A protein surface that mixes acidic side chains with nonpolar ones poses a chemical problem. A binder has to cover the nonpolar groups while giving a partner to any carboxylate it takes out of water. The site on bacterial ferrous iron transport protein A is such a surface, and the binder here is an antibody Fv. All structures and outcomes below are computed predictions, and none has been tested by experiment.

The target: MSDQCHLACSLLELSPGQEGVVDTLEVEPEDNGRLLRLGLTPGRRITLMRKGHGCIISTAGARIAIDERLAAKIYIVREEEIRQ

The starting design: VH: QVQLVQSGAEVKKPGASVKVSCKASGYSFAYYGISWVRQAPGQGIEWMGWIVPKDGKTNYAQKVQGRVTMTTDRSTSTAYMDLRSLRSDDTAVYYCARVILQERSSGGYTVDITVWGQGTTVTVSS VL: DVVMTQSPLSLPVTLGQPASISCRSSQSVVNSNGNNYLNWFQQRPGQSPRRLIYKASIRSSGVPDRFSGSGSGTDFTLKISRVEAEDVGFYYCMQGLESPLTFGGGTKVEIK

Predicted starting complex, target first:
Amino acid sequence: MSDQCHLACSLLELSPGQEGVVDTLEVEPEDNGRLLRLGLTPGRRITLMRKGHGCIISTAGARIAIDERLAAKIYIVREEEIRQ
Amino acid sequence: QVQLVQSGAEVKKPGASVKVSCKASGYSFAYYGISWVRQAPGQGIEWMGWIVPKDGKTNYAQKVQGRVTMTTDRSTSTAYMDLRSLRSDDTAVYYCARVILQERSSGGYTVDITVWGQGTTVTVSS
Amino acid sequence: DVVMTQSPLSLPVTLGQPASISCRSSQSVVNSNGNNYLNWFQQRPGQSPRRLIYKASIRSSGVPDRFSGSGSGTDFTLKISRVEAEDVGFYYCMQGLESPLTFGGGTKVEIK
Repeated sequence: MSDQCHLACSLLELSPGQEGVVDTLEVEPEDNGRLLRLGLTPGRRITLMRKGHGCIISTAGARIAIDERLAAKIYIVREEEIRQ
Repeated sequence: QVQLVQSGAEVKKPGASVKVSCKASGYSFAYYGISWVRQAPGQGIEWMGWIVPKDGKTNYAQKVQGRVTMTTDRSTSTAYMDLRSLRSDDTAVYYCARVILQERSSGGYTVDITVWGQGTTVTVSS
Repeated sequence: DVVMTQSPLSLPVTLGQPASISCRSSQSVVNSNGNNYLNWFQQRPGQSPRRLIYKASIRSSGVPDRFSGSGSGTDFTLKISRVEAEDVGFYYCMQGLESPLTFGGGTKVEIK
């Protein structure tokens, strides 16, 4: 029950094994460009693989490491509940 | 990007009602809560309640319980706060704010206020 | 209700000097996930509040790095390493762990 992404939450609030869809990237412009180049765009499905000081996520078959400060600024919603 | 735009200032007499709107943009409206708070002139910030657009769940502060109704319209991404039986001490700037809500295993919700609307001044004069 | 006590209530500072604001909660704001549900907001004169810090220590996008938050449990601090003229205004802490949401009484920062 706790730590579940029932509504929007940041990547830091997911638990390993949970998945969702990127809703917004509320980051500085330079970080936004880097995340977009890694394929982390609104609408992209992701799965949290591991959590520590930052996050390891899986998207489109690739594993991506996201540091803690950046992970706290990436907002996720459930796949079937993505924004219109 | 994420933005909340509120309706304009209101002047009311005691006993009237006011309905403030809050139009959201730049995010998936249904999945983030909307909290309402107010700030009387020269005073601190007082929480009034929140609503979840996805299912209409609300949580009202005790002080306004019974006089407030919070609603949303998902088709227009707009939240509303209706405060009835106004008194002079309801004079305040009213803010909507986008919140991240997460249900706790122990019951209740954690709340993070992320983005604020510009505010709506409501003046109640006798 | 969780009582949030800020100090000082008024903080006159010299430009370029550090400022420090304390916020104490009457009970822990740490959730079972280990996060502190503690926000800091800035309200400039005539403006709506904006979030500076969330989860006690994480700076919001667009907030200058001269702002930092620290603390855990019941004791929290907002620091401005070098106060600038645009930092004038009110600062509020808020706990988001327990209903009702509660705010500190505010700290007025002004240039002397």

Numbering is sequential along each chain. Binder residues are always marked VH or VL, and unmarked residues belong to the target. Each variant is built on the running best, initially the starting design, and compared with it.

Does VH Y32->F/VH R104->Q make the binder bind better? No, it is predicted to bind worse. In CDR-H1, VH Y32 rests against A8 and D23 and hydrogen-bonds to D23. Phenylalanine packs on A8 and Y75 but has no hydroxyl to offer the carboxylate. That loss is the likelier cause, since VH position 104 makes no stable contact with either residue.

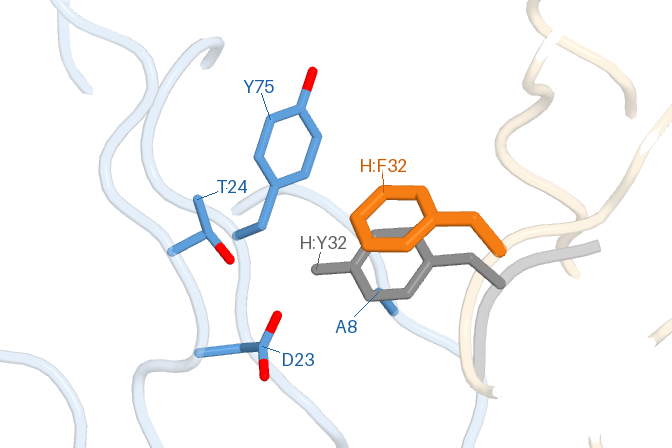
VH Y32->F beside A8, D23, T24 and Y75, with the old side chain gray, the new one orange and target residues blue. These views use one predicted model apiece and draw its polar contacts as dashes; the description keeps to bonds found in a majority of the models.

How does VL V29->L/VL E98->Q affect the favourability of binding? In the prediction, it is essentially unaffected. These positions, in CDR-L1 and CDR-L3, have no lasting hold on the target before or after. The starting design remains the running best.

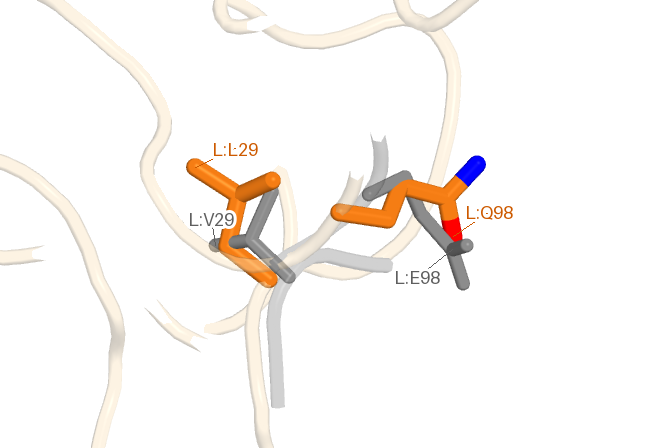
VL V29->L/VL E98->Q, with no target residue near enough to draw.

Will VH R104->K/VH S105->D let the binder engage more strongly? No, the model has it engaging about as strongly. Both changes lie in CDR-H3. The first keeps a positive charge that has no steady partner, and the second gives up only a glancing contact with S2.

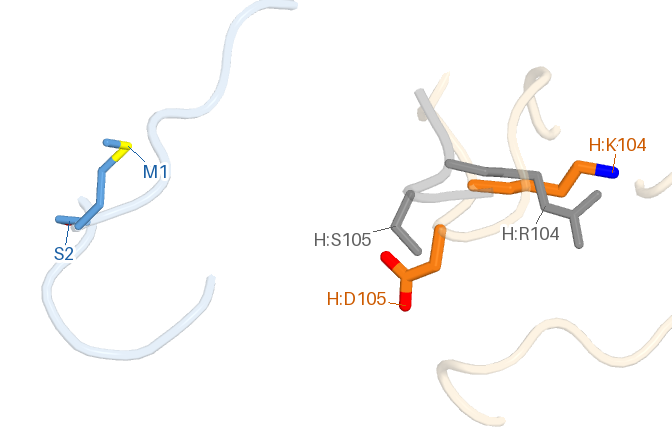
VH R104->K/VH S105->D near M1 and S2.

Does VH Y27->S/VH T114->P improve binding? No, predicted binding stays about the same. VH Y27 only grazes D23 and T24, and neither new residue holds the target, yet the pose shifts. Losses include the salt bridge from VH R98 to E26 and the backbone hydrogen bond from VH S28 to D23. New hydrogen bonds from VL N35 to the L12 backbone and VL Y37 to E13 may compensate.

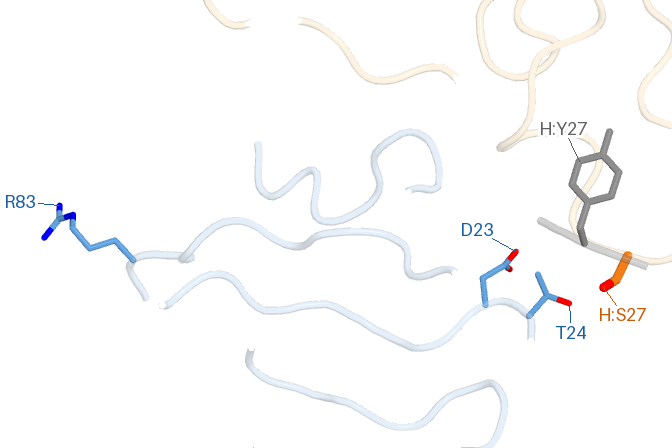
VH Y27->S near D23, T24 and R83.

What does VH K54->R/VL S61->F do to the favourability of binding? It is predicted to go down. VL S61, in CDR-L2, hydrogen-bonds to the backbone of V27 and E28. Phenylalanine instead lies against E26, V27 and E28, and a nonpolar ring may suit this acidic loop poorly. VH position 54 also loses its light touch on H6 and L7, so the cause is uncertain.

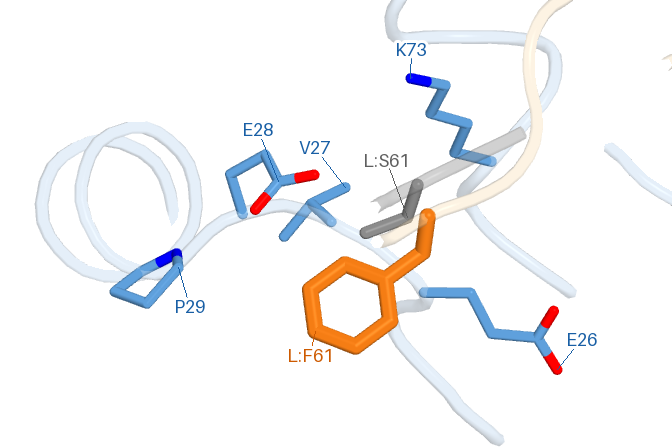
VL S61->F beside E26, V27, E28, P29 and K73.

Will VH Y31->G/VL R59->K strengthen engagement? No, it is expected to be about as strong. Glycine keeps the backbone hydrogen bond to A8, which needs no side chain, but loses the ring's packing on V77. Lysine keeps the backbone hydrogen bond with K73 and adds a salt bridge to E28. The loss and gain may cancel.

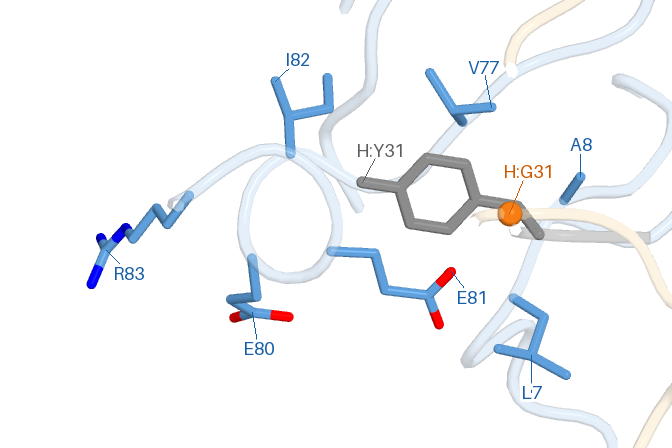
VH Y31->G near L7, A8, V77 and the stretch from E80 to R83.

Does VH Y27->R/VL S60->N make binding better? No, computed binding barely moves. The arginine forms a salt bridge with D23, while VL position 60 stays clear of the target. However, VH S28 loses its backbone hydrogen bond to that same aspartate, so the new pairing may largely replace an old one.

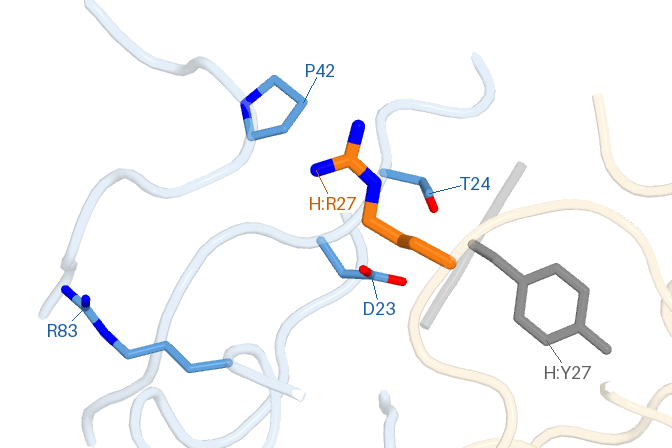
VH Y27->R beside D23, T24, P42 and R83.

How is the favourability of binding affected by VH R98->I/VH L101->N? It goes down in the prediction. VH R98, at the base of CDR-H3, pairs with E26, which isoleucine cannot do. The binder adopts a different pose, with the isoleucine on P29 and the asparagine brushing E26, whereas VH L101 had brushed L7 and A8. The lost charge pair may contribute, but the whole interface has moved.

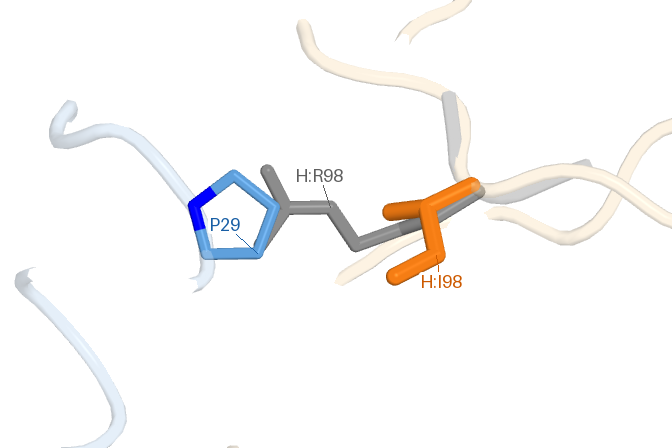
VH R98->I near P29, with the old binder laid onto the new pose.

Will VH S28->F/VL I58->N let the binder engage more strongly? No, about as strongly, according to the model. Phenylalanine spreads over V21, D23, V77, I82 and R83 and retains the backbone hydrogen bond to D23, but gives up serine's side-chain bond. VL position 58 loses a faint contact with A72, and the pose shifts. The extra packing brings no net gain.

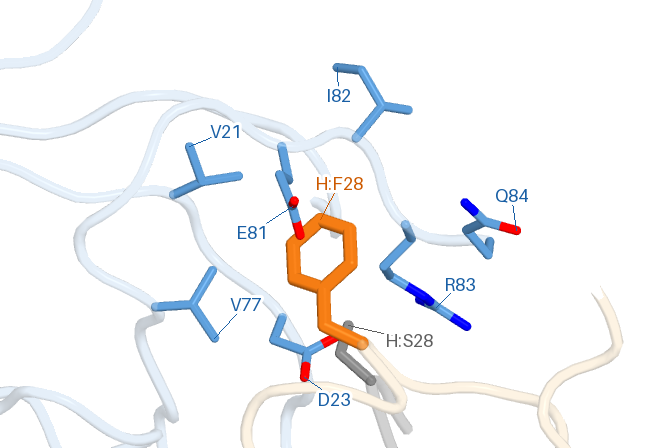
VH S28->F among V21, D23, V77 and the stretch from E81 to Q84.

Does VH E103->K/VL V30->L make the binder bind better? Yes, predicted binding goes up, and this becomes the running best. VH E103 had no steady contact, whereas the lysine forms a backbone-to-backbone hydrogen bond with Q4. Reversing the charge may help CDR-H3 settle against an acidic target, although no salt bridge appears. VH Y32 gains packing on Y75, VH V52 moves from L7 to H6, and VH Y31 trades its bond with A8 for packing on L7. VL L30 stays off the target, but an indirect role cannot be excluded.

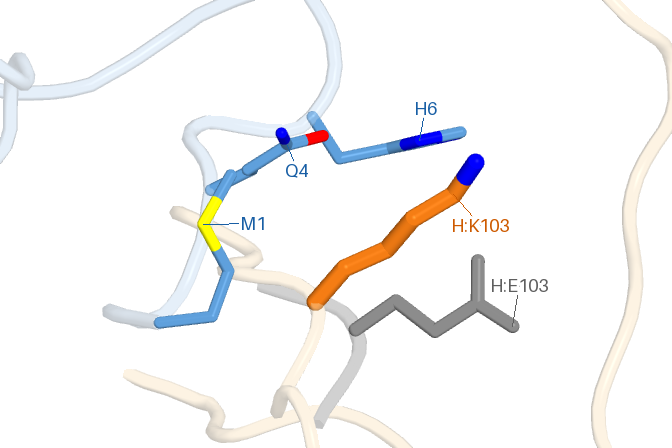
VH E103->K near M1, Q4 and H6.

What happens to the favourability of binding with VH V52->N/VH Y109->N? It is predicted to fall. Both original side chains pack on H6, from CDR-H2 and CDR-H3, and neither asparagine does. The backbone hydrogen bond between VH L101 and H6 also disappears. This histidine seems to prefer nonpolar or aromatic neighbours to small amides.

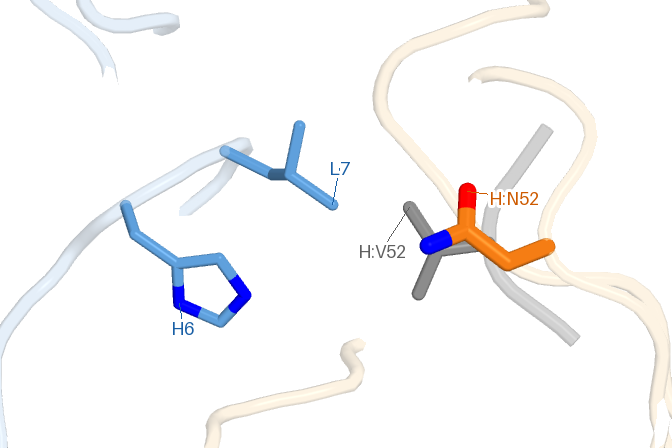
VH V52->N near H6 and L7.

Will VH D55->N/VH V99->I strengthen engagement? No, modelled strength is about the same. In CDR-H2, aspartate hydrogen-bonds to H6, while asparagine bonds to E80 instead, perhaps a fair exchange. VH position 99 makes no steady contact either way. VH V52 loses its packing on H6 and VH L101 its backbone bond there, without a net penalty.

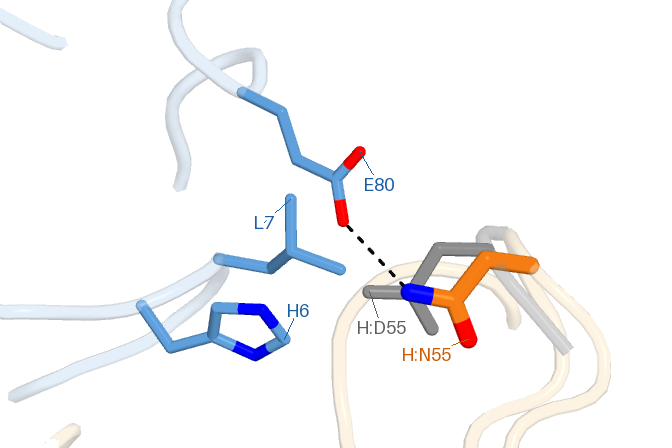
VH D55->N near H6, L7 and E80.

Does VH Y27->R/VH Y32->F improve binding? No, it is predicted to bind far worse. Phenylalanine still packs on A8, D23 and V77, but loses Y75 and the hydrogen bond to D23. The arginine lies against D23 and P42 without a salt bridge. VH S28 also loses its backbone bond to D23, and contacts with H6 thin out. Since VH Y27->R was tolerated earlier, suspicion falls on the missing hydroxyl.

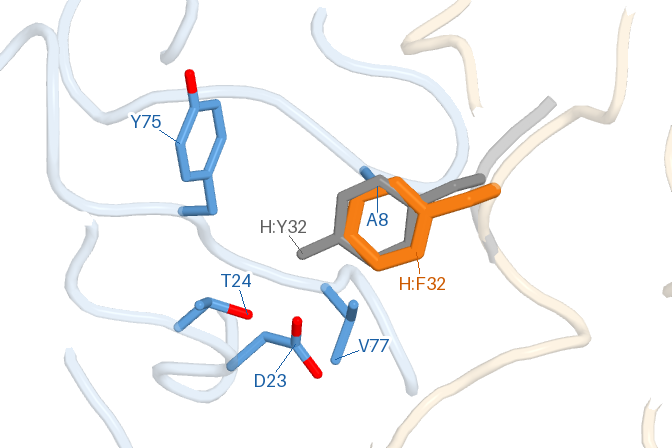
VH Y32->F beside A8, D23, T24, Y75 and V77.

How does VH Y32->L/VH L101->R affect the favourability of binding? It drops steeply in the prediction. Leucine at VH position 32 reaches only A8, abandoning D23, Y75 and V77. Arginine hydrogen-bonds to H6, but the packing and backbone pairing of VH L101 are gone. Both patches are disturbed, so both changes may contribute.

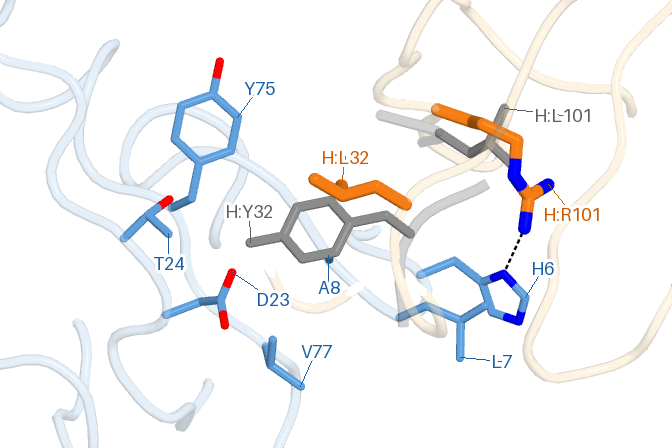
VH Y32->L/VH L101->R with H6, L7, A8, D23, T24, Y75 and V77.

Will VL S61->E let the binder engage more strongly? No, it is expected to engage about as strongly. Glutamate gives up the hydrogen bond to the V27 backbone, packs on E26 and V27, and sits near the like charge of E28. The added packing may offset these costs, and serine is evidently not essential here.

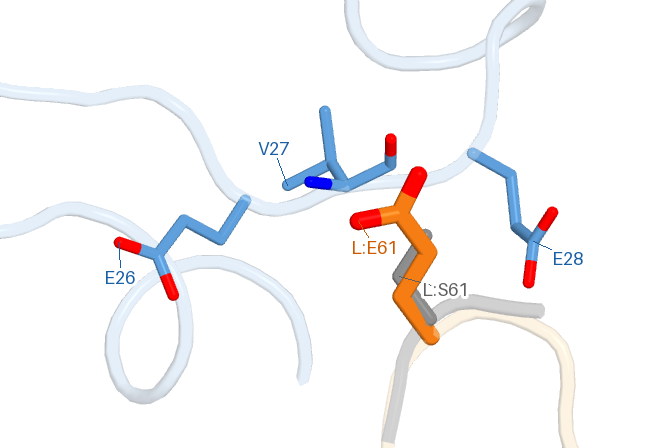
VL S61->E beside E26, V27 and E28.

Does VH L101->Y make binding better? No, predicted binding stays about the same. Tyrosine covers L7 as well as H6, but the backbone hydrogen bond to H6 goes, as does the packing of VH V52 on it. A larger ring appears to be an even trade.

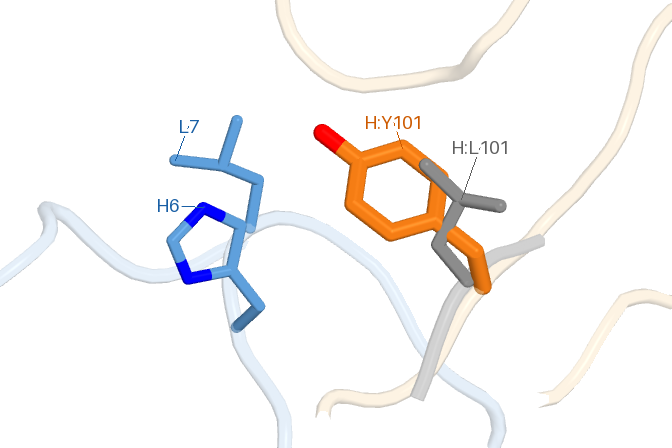
VH L101->Y beside H6 and L7.

How is the favourability of binding affected by VH V99->I/VL S60->A? It is predicted to go up, making this the running best. The isoleucine has no steady contact, and the alanine only grazes K73. Elsewhere, VH V2 now packs on E26 and VH T114 on Y75, although VH D112 comes near the like charge of E13. The loops may be seated better. VH V99->I brought no gain when paired with VH D55->N, but neither change is tested alone.

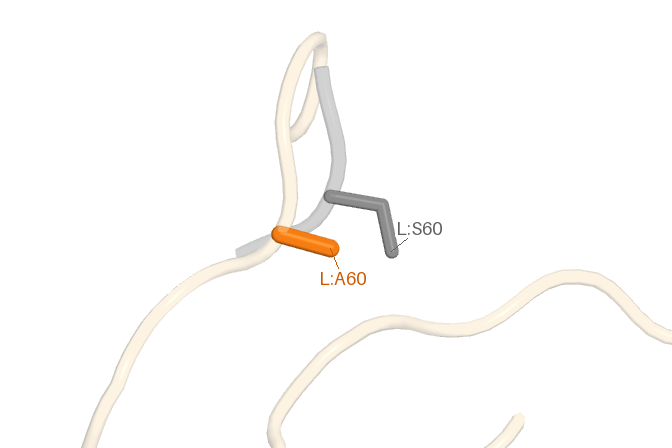
VL S60->A, with no target residue near enough to draw.

Will VL Y37->M strengthen engagement? Yes, the model has it engaging more strongly, and the change is kept. Neither side chain at this CDR-L1 position holds the target, so the effect is presumably indirect. VL S32 gains hydrogen bonds to the backbone and side chain of D3, and VH K54 forms a salt bridge with E79. These seem to outweigh the bonds lost from VH Q102 to E13 and VH S105 to D3.

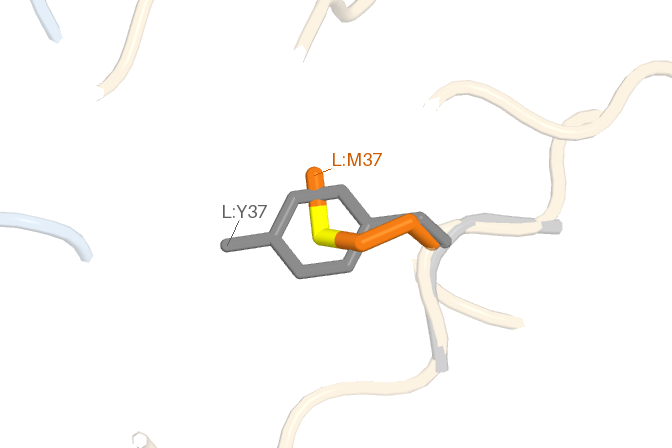
VL Y37->M, with no target residue near enough to draw.

The best design overall carries VH V99->I/VH E103->K/VL V30->L/VL Y37->M/VL S60->A. It is predicted to bind far better than the start, and its interface is modelled with confidence.

The final design: VH: QVQLVQSGAEVKKPGASVKVSCKASGYSFAYYGISWVRQAPGQGIEWMGWIVPKDGKTNYAQKVQGRVTMTTDRSTSTAYMDLRSLRSDDTAVYYCARIILQKRSSGGYTVDITVWGQGTTVTVSS VL: DVVMTQSPLSLPVTLGQPASISCRSSQSVLNSNGNNMLNWFQQRPGQSPRRLIYKASIRASGVPDRFSGSGSGTDFTLKISRVEAEDVGFYYCMQGLESPLTFGGGTKVEIK

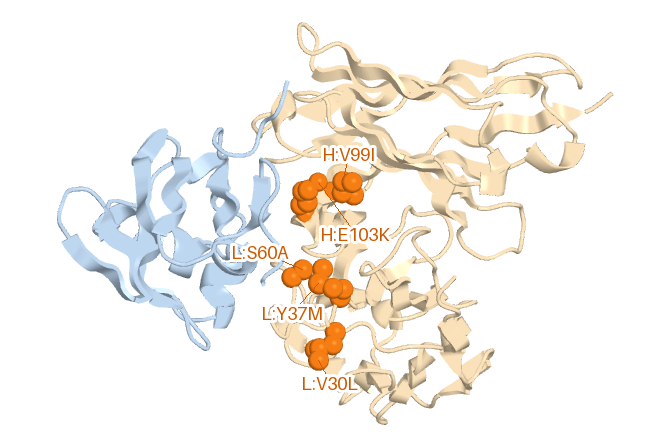
The final complex, with the target pale blue, the binder pale orange and the side chains that differ from the start as orange spheres.

The predictions favour tyrosine at VH position 32 most clearly. Its ring packs on A8 and Y75 while its hydroxyl serves D23, alongside VH S28. Every variant replacing it fares worse, though each also carries another change. Other target acids meet positive partners, with VH R98 at E26, VH K54 at E79 and VL K55 at E13.

At the target's N-terminal loop, the predictions favour backbone pairing from VH K103 to Q4 and VH L101 to H6, small polar CDR-L1 side chains around D3, and nonpolar or aromatic cover for H6 from VH positions 101 and 109. VH I100 extends the packing over A8, C9 and Y75.

The changes to be wary of are those that remove the VH Y32 hydroxyl, swap the packing around H6 for polar groups, make VH position 98 nonpolar or, less certainly, put an aromatic ring at VL position 61. An added salt bridge or a larger side chain does not by itself improve predicted binding, while positions just off the interface can, apparently by changing how their neighbours meet the target.